The target was a DUF2147 domain-containing protein from Aquabacterium sp. The site considered here was a surface of β-strands and adjoining loops, with a mixture of hydrophobic, polar and basic side chains. The binder was a 126-residue nanobody, numbered sequentially along its chain. All structures and outcomes were computed, and none was tested experimentally.

Target sequence: MARILSTFLRRGALALSCLAGAAHAGDLPALAGRWLTANGNLEVDFQPCGDAWCGKVIRELGNQSMSRPGEAMDAADRAPIVGRTLVSDLRPGNCNTADDITYSLPSDCGTWYGTIYNRENGRSYDTTLQVDGEGRLVVRPYVGLPFIGRTLLWTRADDGLAPTAAGKPDTAHTAQAAK

Starting nanobody: QVQLVESGGGLVQAGGSLRLSCAASGNLGDEHYMGWYRQTPGSQRELVATILSRGGTFAGNTNYVDSVKGRFTISGDNAKNTVYLQMSSLKPEDTAVYYCNLIDFVSEILGYDEYWGQGTQVTVSS

Predicted complex (target, then binder):
Amino acid sequence: MARILSTFLRRGALALSCLAGAAHAGDLPALAGRWLTANGNLEVDFQPCGDAWCGKVIRELGNQSMSRPGEAMDAADRAPIVGRTLVSDLRPGNCNTADDITYSLPSDCGTWYGTIYNRENGRSYDTTLQVDGEGRLVVRPYVGLPFIGRTLLWTRADDGLAPTAAGKPDTAHTAQAAK
Amino acid sequence: QVQLVESGGGLVQAGGSLRLSCAASGNLGDEHYMGWYRQTPGSQRELVATILSRGGTFAGNTNYVDSVKGRFTISGDNAKNTVYLQMSSLKPEDTAVYYCNLIDFVSEILGYDEYWGQGTQVTVSS
Repeated sequence: MARILSTFLRRGALALSCLAGAAHAGDLPALAGRWLTANGNLEVDFQPCGDAWCGKVIRELGNQSMSRPGEAMDAADRAPIVGRTLVSDLRPGNCNTADDITYSLPSDCGTWYGTIYNRENGRSYDTTLQVDGEGRLVVRPYVGLPFIGRTLLWTRADDGLAPTAAGKPDTAHTAQAAK
Repeated sequence: QVQLVESGGGLVQAGGSLRLSCAASGNLGDEHYMGWYRQTPGSQRELVATILSRGGTFAGNTNYVDSVKGRFTISGDNAKNTVYLQMSSLKPEDTAVYYCNLIDFVSEILGYDEYWGQGTQVTVSS
């Protein structure tokens, strides 16, 4: 009886290890979920896509030009935008761990690297994404050298309740999702 | 439409100092990078230093190549749209043509315009 209980507790711990390997619902990246683009034109939802993360347009809210504020966009790409991938191939930067200190210099933990599409000019750009200390999504397309770029700030959508474990709403998270 | 005018190059003995200037003229956006690259014959242009200008103010987001850190300083004069490269403790290895560069992000949609100066020769004799 005692040995069976000890074995069962050991199996329970191993099952927790298997759960860590199989499920990531409670460990979503900060960029997960819904965001409004800097000019308010689009709502973008970040979800897994293959072995990376992608931002897909789920709503079109406006049509302001990105280069001429207050004017309508005359887009080079006139295809419907809803359902399209705006940000693709997002992969995380390196996070320092105690067992990887000598390898992880300098740390860019919390920074994601991918490609962003601009339908107004029909071009794609390398970009970094990071959630800042104020809960904004810092989107930084760059050209050539990583430090030569432009910063855009996206805001979390008001129904940006983090995805919950399947079928279980989390009331504590509802209080956190209040904007 | 933007023009860059470099000055301040020349011949100097090792251990000496020079100050390069780059004046920008024309319509610039509110956010642009200015900087210096250098090139020796048969090599690619190498970044030396960059500085960010935002809202008409040089913001101090500076970057240097490792070989010049502690010897070279990039700075800007907001009123003149001019950047400077103060070069100290010069070495023969610093001999190159120095080019001013400007990347203007405000004139394009997530795109940019890039401008180069004509280059100024810096020669450091041993």

Each candidate was compared with the parent sequence, the best design up to that point. The starting nanobody could not be placed reliably on the target.

## Candidate 1

With Ile109Lys in CDR3, the predicted hold on the target was essentially unchanged. Neither the hydrophobic nor the cationic residue gave a dependable pose, and the parent was kept.

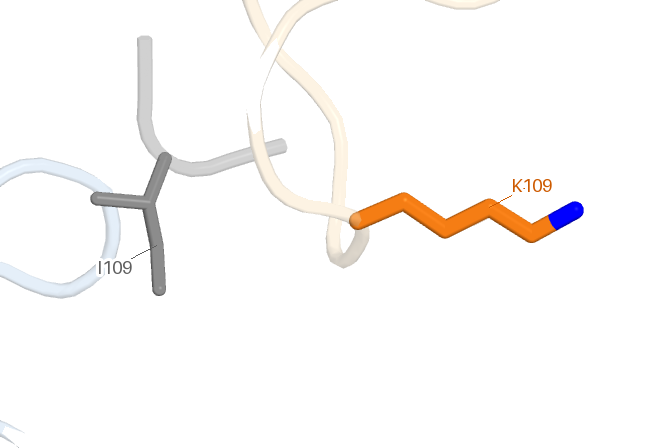
Ile109Lys, with the old binder laid onto the new pose and no target residue close enough to draw; close-ups show old side chains in gray, new ones in orange and target residues in blue. Here and below, any dashes link polar atoms that lie close in one sampled model; the text counts only contacts that most of the models share.

## Candidate 2

With Leu28Ile + Ser107Arg installed, the nanobody was predicted to be a roughly equivalent binder. An isomer swap in CDR1 and an added charge in CDR3 left its placement unresolved. Neither was retained.

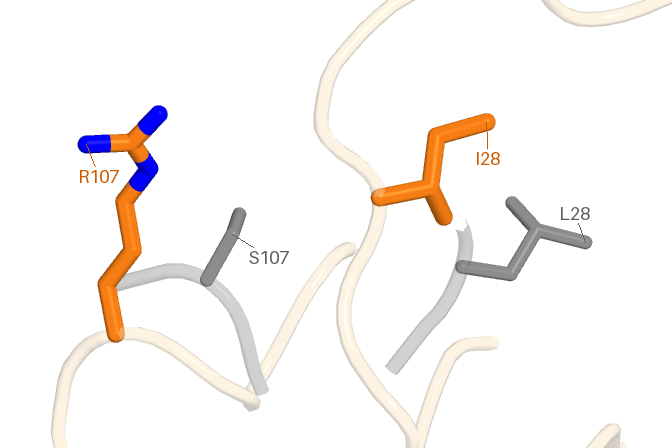
Leu28Ile + Ser107Arg, with no target residue close enough to draw.

## Candidate 3

Predicted binding under Phe105Pro was impaired, and the parent stood. Proline removed an aromatic ring and a backbone NH from CDR3. Either loss may have mattered, but no reliable contacts were available to tell.

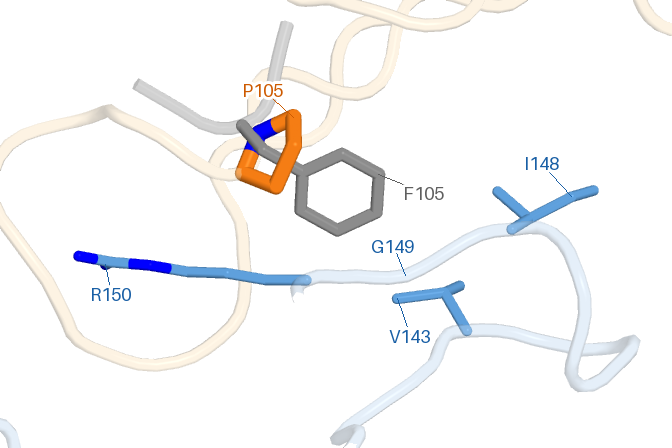
Phe105Pro beside target Val143, Ile148, Gly149 and Arg150.

## Candidate 4

Leu110Tyr + Tyr112Arg lowered the predicted affinity and was discarded. Both mutations made CDR3 more polar, but with the pose still uncertain, the decline had no structural explanation.

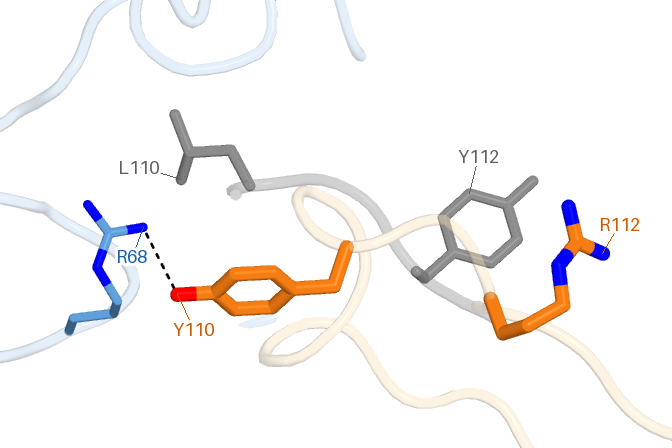
Leu110Tyr + Tyr112Arg near target Arg68, with the old binder laid onto the new pose.

## Candidate 5

Tyr33Thr + Phe105Val + Val106Pro + Ile109Val gave a likely poorer binder than the parent sequence in the model. The discarded set removed aromatic rings from CDR1 and CDR3 and constrained the CDR3 backbone. No trustworthy pose distinguished these effects.

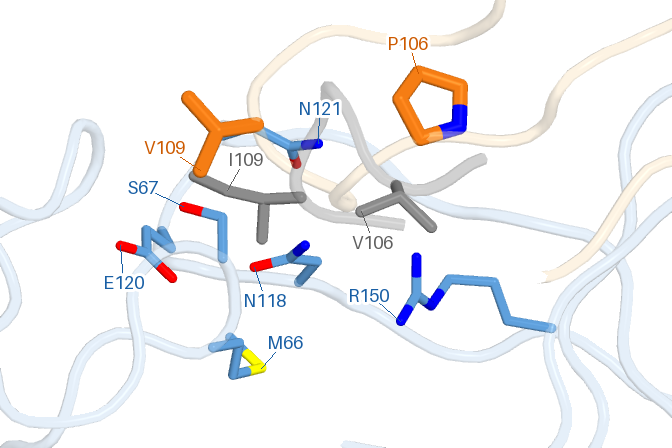
Val106Pro + Ile109Val near target Met66, Ser67, Asn118 and Arg150.

## Candidate 6

The Gly111Leu change seemed to do little to predicted binding. Adding a hydrophobic side chain to CDR3 did not settle the pose, and glycine was kept.

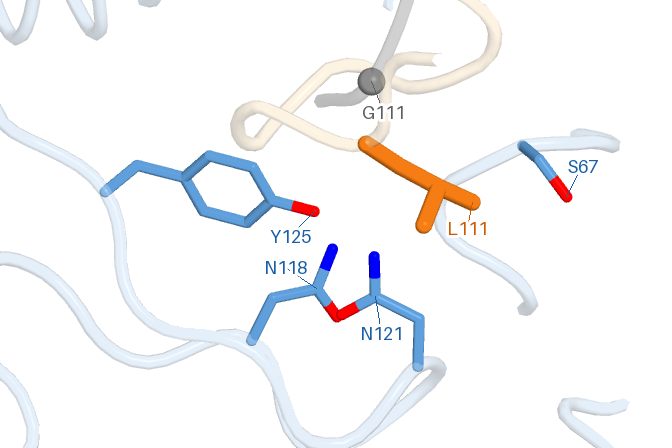
Gly111Leu near target Ser67, Asn118, Asn121 and Tyr125.

## Candidate 7

With Tyr33Arg + Gly111Asp, the predicted hold on the target loosened. The pair added charges to CDR1 and CDR3 without yielding interpretable contacts, and was dropped.

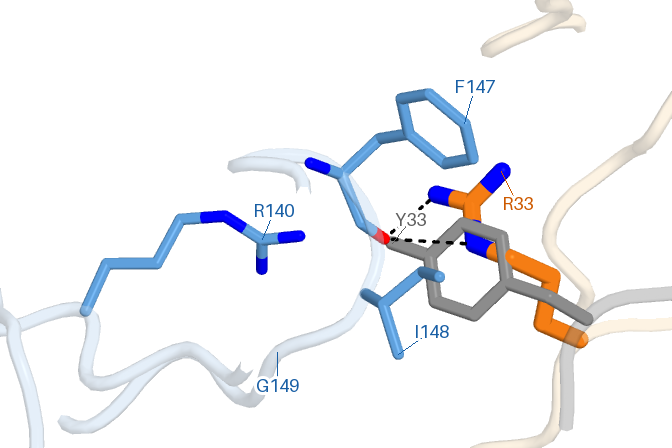
Tyr33Arg beside target Arg140, Phe147, Ile148 and Gly149.

## Candidate 8

With Tyr33Lys + Glu108Arg + Leu110Phe + Gly111Ile installed, the nanobody was predicted to be an inferior binder. Extra positive charge and bulk left the pose undefined, so the starting sequence remained the parent. Every candidate lacking binder Tyr33 had fared worse, although each carried other mutations.

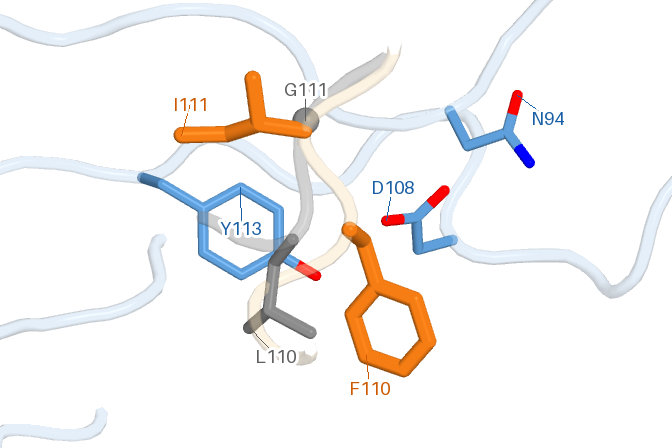
Leu110Phe + Gly111Ile near target Asn94, Asp108 and Tyr113, with the old binder laid onto the new pose.

## Candidate 9

Predicted binding under Leu110Ile was improved, and this became the parent sequence. The nanobody, previously unplaced, now adopted a defined pose. Its Ile110 rested against Ile116, Tyr125 and Pro141 on the target strands, and its backbone hydrogen-bonded to target Asn118.

Leucine and isoleucine are similar in size and hydrophobicity, so shape was the probable cause. β-Branching may have fitted this patch better or favored an extended CDR3 backbone.

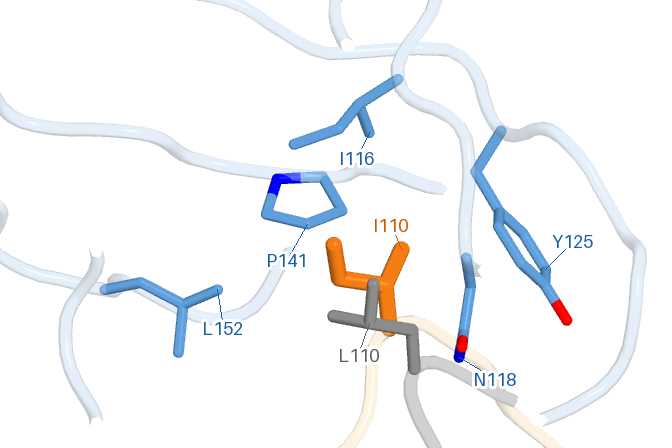
Leu110Ile among target Ile116, Asn118, Tyr125, Pro141 and Leu152.

## Candidate 10

Val106Gly + Glu108Ser raised the predicted affinity greatly, and both were carried forward. Binder Glu108 had leaned on target Pro69, whereas Ser108 formed a backbone hydrogen bond to target Arg150. Position 106 made no lasting contact before or after.

Elsewhere, binder Phe105 gained packing against target Ile148, and binder Ile109 formed a main-chain hydrogen bond with the backbone of target Met66. Smaller residues plausibly let CDR3 settle more closely, although their separate contributions were unknown.

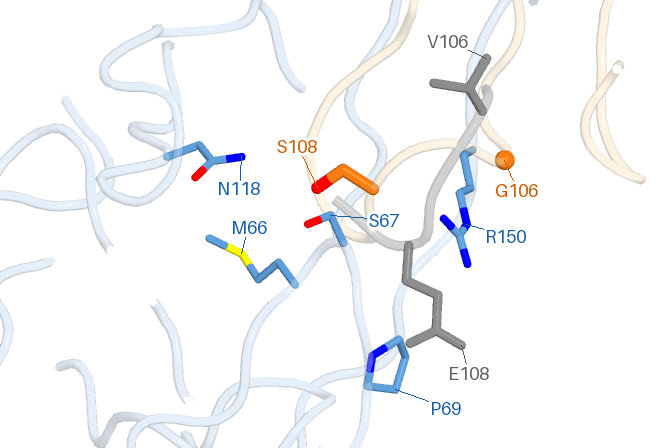
Val106Gly + Glu108Ser near target Met66, Ser67, Pro69 and Arg150.

## Candidate 11

Arg54Ala + Ser107Gly + Ser108Gly + Ile110Leu gave a likely much poorer binder in the model and was discarded. Position 54 in CDR2 stayed off the interface, position 107 only grazed the target, and Gly108 kept the backbone bond to target Arg150. Leu110 retained most of isoleucine's partners but exchanged target Tyr125 for Pro141.

Binder Gly106 gained a backbone bond to Arg150, while binder Ile103 and Phe105 lost target Ile148. The return to leucine was a reasonable suspect, as was the flexibility of consecutive glycines at 106–108.

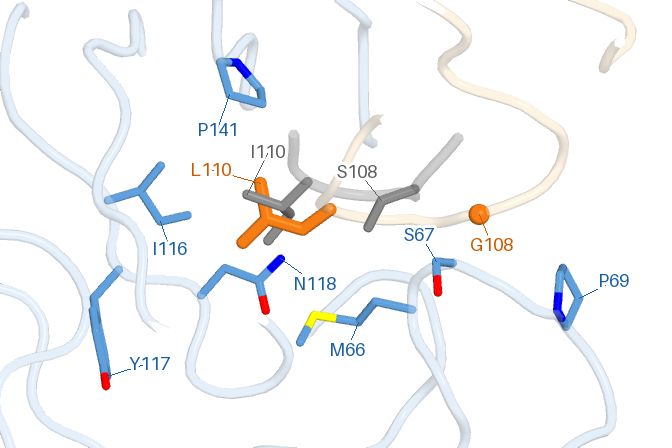
Ser108Gly + Ile110Leu near target Met66, Ser67, Ile116, Asn118 and Pro141.

## Candidate 12

The Asp113Glu change seemed to do little to predicted binding, and the parent was kept. The aspartate in CDR3 had lacked a stable partner, while the longer glutamate reached target Arg123 to form a salt bridge. Binder Ile103 meanwhile lost target Ile148. The ion pair may have been worth little after the cost of desolvation.

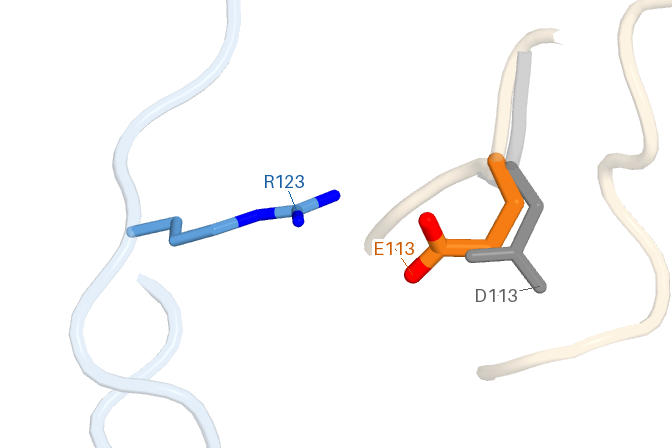
Asp113Glu beside target Arg123.

## Candidate 13

With Phe105Leu + Ile109Tyr, the predicted hold loosened sharply, and both were dropped. Leu105 kept target Gly149 and Arg150 but no longer reached Ile148. Tyr109 still lay against target Asn39, Met66 and Leu152 and gained a hydrogen bond to Asn39, but lost isoleucine's backbone pairing with Met66.

Binder Tyr33 also lost its hydrogen bonds to target Arg140 and Gly149, along with its packing on Gly149. The disturbance thus reached CDR1, suggesting that one or both mutations had shifted how the nanobody sat.

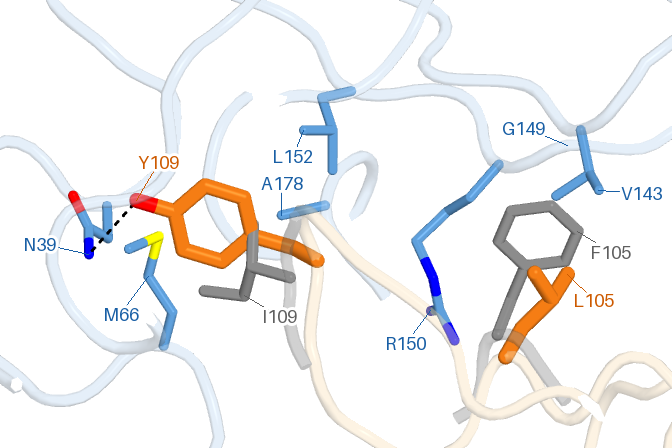
Phe105Leu + Ile109Tyr near target Asn39, Met66, Gly149, Arg150 and Leu152.

## Candidate 14

With Ser107Gly + Ser108Leu + Ile110Leu + Tyr112Phe installed, the nanobody was predicted to be a far inferior binder, and the parent stood. Gly107 remained peripheral, and Phe112 preserved the tyrosine's packing on target Tyr125 and Val143. Leu108 lost the backbone bond to target Arg150 and only brushed Met66. Leu110 gave up target Met66 and Leu152 while gaining Pro141.

Binder Tyr33 and Ile103 also lost packing on target Gly149 and Ile148, respectively. Bulk at 108 and altered branching at 110 were plausible causes, though neither was isolated here.

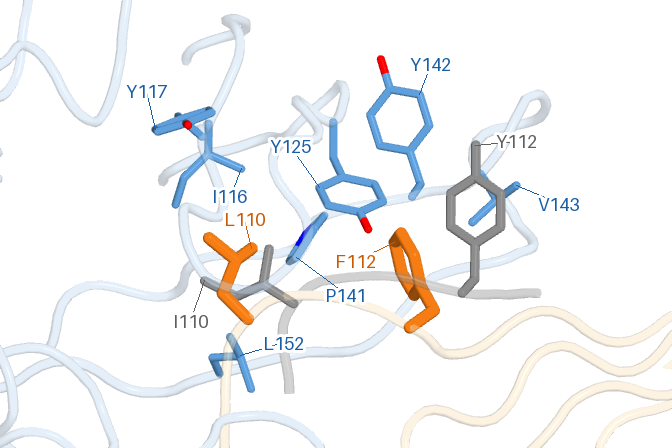
Ile110Leu + Tyr112Phe near target Ile116, Tyr125, Pro141 and Val143.

## Candidate 15

Predicted binding under His32Tyr + Ser107Gly + Asp113Glu + Glu114Gln was improved, and this became the parent sequence. Position 32 in CDR1 had no persistent contact either way, and positions 107 and 114 still only skimmed target Ser67 and Val143, respectively. Glu113 again paired with target Arg123. Binder Thr50 in CDR2 gained packing on target Phe147, while binder Ile103 lost Ile148.

Because Asp113Glu alone had been neutral, the salt bridge was unlikely to be the whole explanation, and the contacts did not single out another mutation. The result also suggested that neither Gly107 nor losing the Ile103–Ile148 contact was enough to explain the earlier declines.

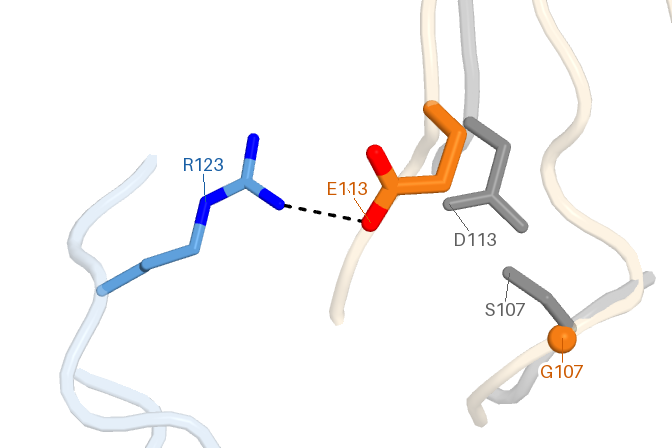
Ser107Gly + Asp113Glu, with target Arg123 drawn.

## Candidate 16

Ile103Val + Phe105Glu lowered the predicted affinity severely and was discarded. Binder Ile103 had rested on target Val143, and Phe105 had covered target Ile148, Gly149 and Arg150. After mutation, the nanobody had no reliable pose. A carboxylate was probably a poor substitute for a ring on this partly nonpolar surface, despite the nearby arginine, although shortening residue 103 may have contributed.

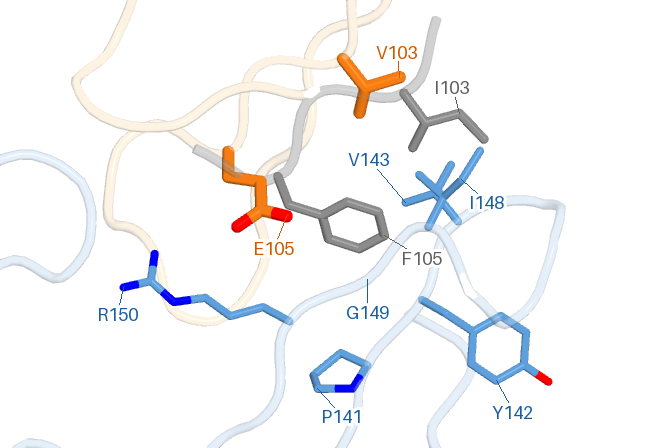
Ile103Val + Phe105Glu near target Val143, Ile148, Gly149 and Arg150.

## Candidate 17

Gly107Asp + Ile110Thr gave a likely much poorer binder in the model and was not retained. Whereas Gly107 had grazed target Ser67, Asp107 lay against Pro69. Thr110 kept only target Ile116, losing Met66, Tyr125, Leu152 and both packing and hydrogen bonding with Asn118.

Binder Gly106 gained a backbone bond to target Arg150, but binder Glu31 lost its salt bridge to that residue and Thr50 lost target Phe147. Threonine is β-branched but smaller and more polar than isoleucine, so branching alone appeared insufficient, although the aspartate may have shared responsibility.

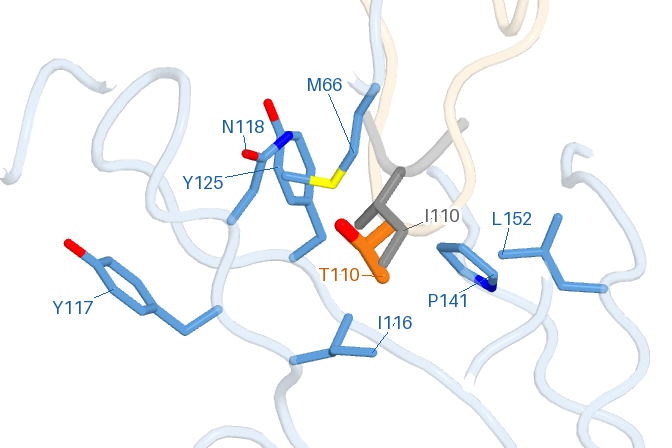
Ile110Thr among target Met66, Ile116, Asn118, Tyr125 and Leu152.

## Final design and target preferences

Candidate 15 was the best design, carrying His32Tyr + Val106Gly + Ser107Gly + Glu108Ser + Leu110Ile + Asp113Glu + Glu114Gln. It was predicted to bind far better than the starting nanobody, through a confidently modelled interface.

Final nanobody: QVQLVESGGGLVQAGGSLRLSCAASGNLGDEYYMGWYRQTPGSQRELVATILSRGGTFAGNTNYVDSVKGRFTISGDNAKNTVYLQMSSLKPEDTAVYYCNLIDFGGSIIGYEQYWGQGTQVTVSS

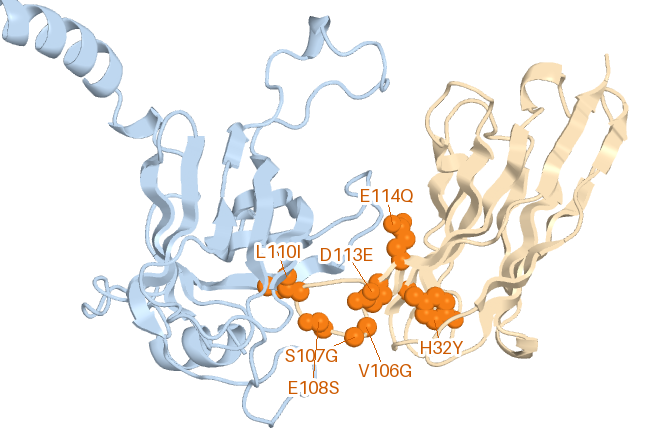
The final complex, with the target in pale blue, the binder in pale orange and side chains that differ from the start as orange spheres.

The predictions favored a CDR3 that laid hydrophobic side chains on the target while hydrogen-bonding through its backbone. The clearest preference was for isoleucine at binder position 110, against target Met66, Ile116, Asn118, Tyr125 and Leu152. Beside it, binder Ile109 paired with the target Met66 backbone, and aromatic Tyr112 covered target Tyr125 and Val143. Small residues at binder positions 106–108 accompanied the gains, with the Ser108 backbone bonding to target Arg150.

The target loop from Val143 to Gly149 was met by aromatic and aliphatic groups. Binder Phe105 and Tyr33 covered Ile148 and Gly149, with Tyr33 also hydrogen-bonding to target Arg140 and the loop backbone. Binder Ile103 met Val143, while binder Leu47, Thr50 and Asn63 contacted Phe147. Binder glutamates at 31 and 113 complemented target Arg150 and Arg123, although Glu113 brought no clear benefit alone.

The predictions disfavored replacing binder Phe105 or Tyr33, placing leucine, threonine or an aromatic residue at 110, and adding bulk at 108 or 109, though most of this evidence came from combined mutations. They favored preserving the close hydrophobic fit and backbone hydrogen bonds over trading them for new polar side-chain contacts.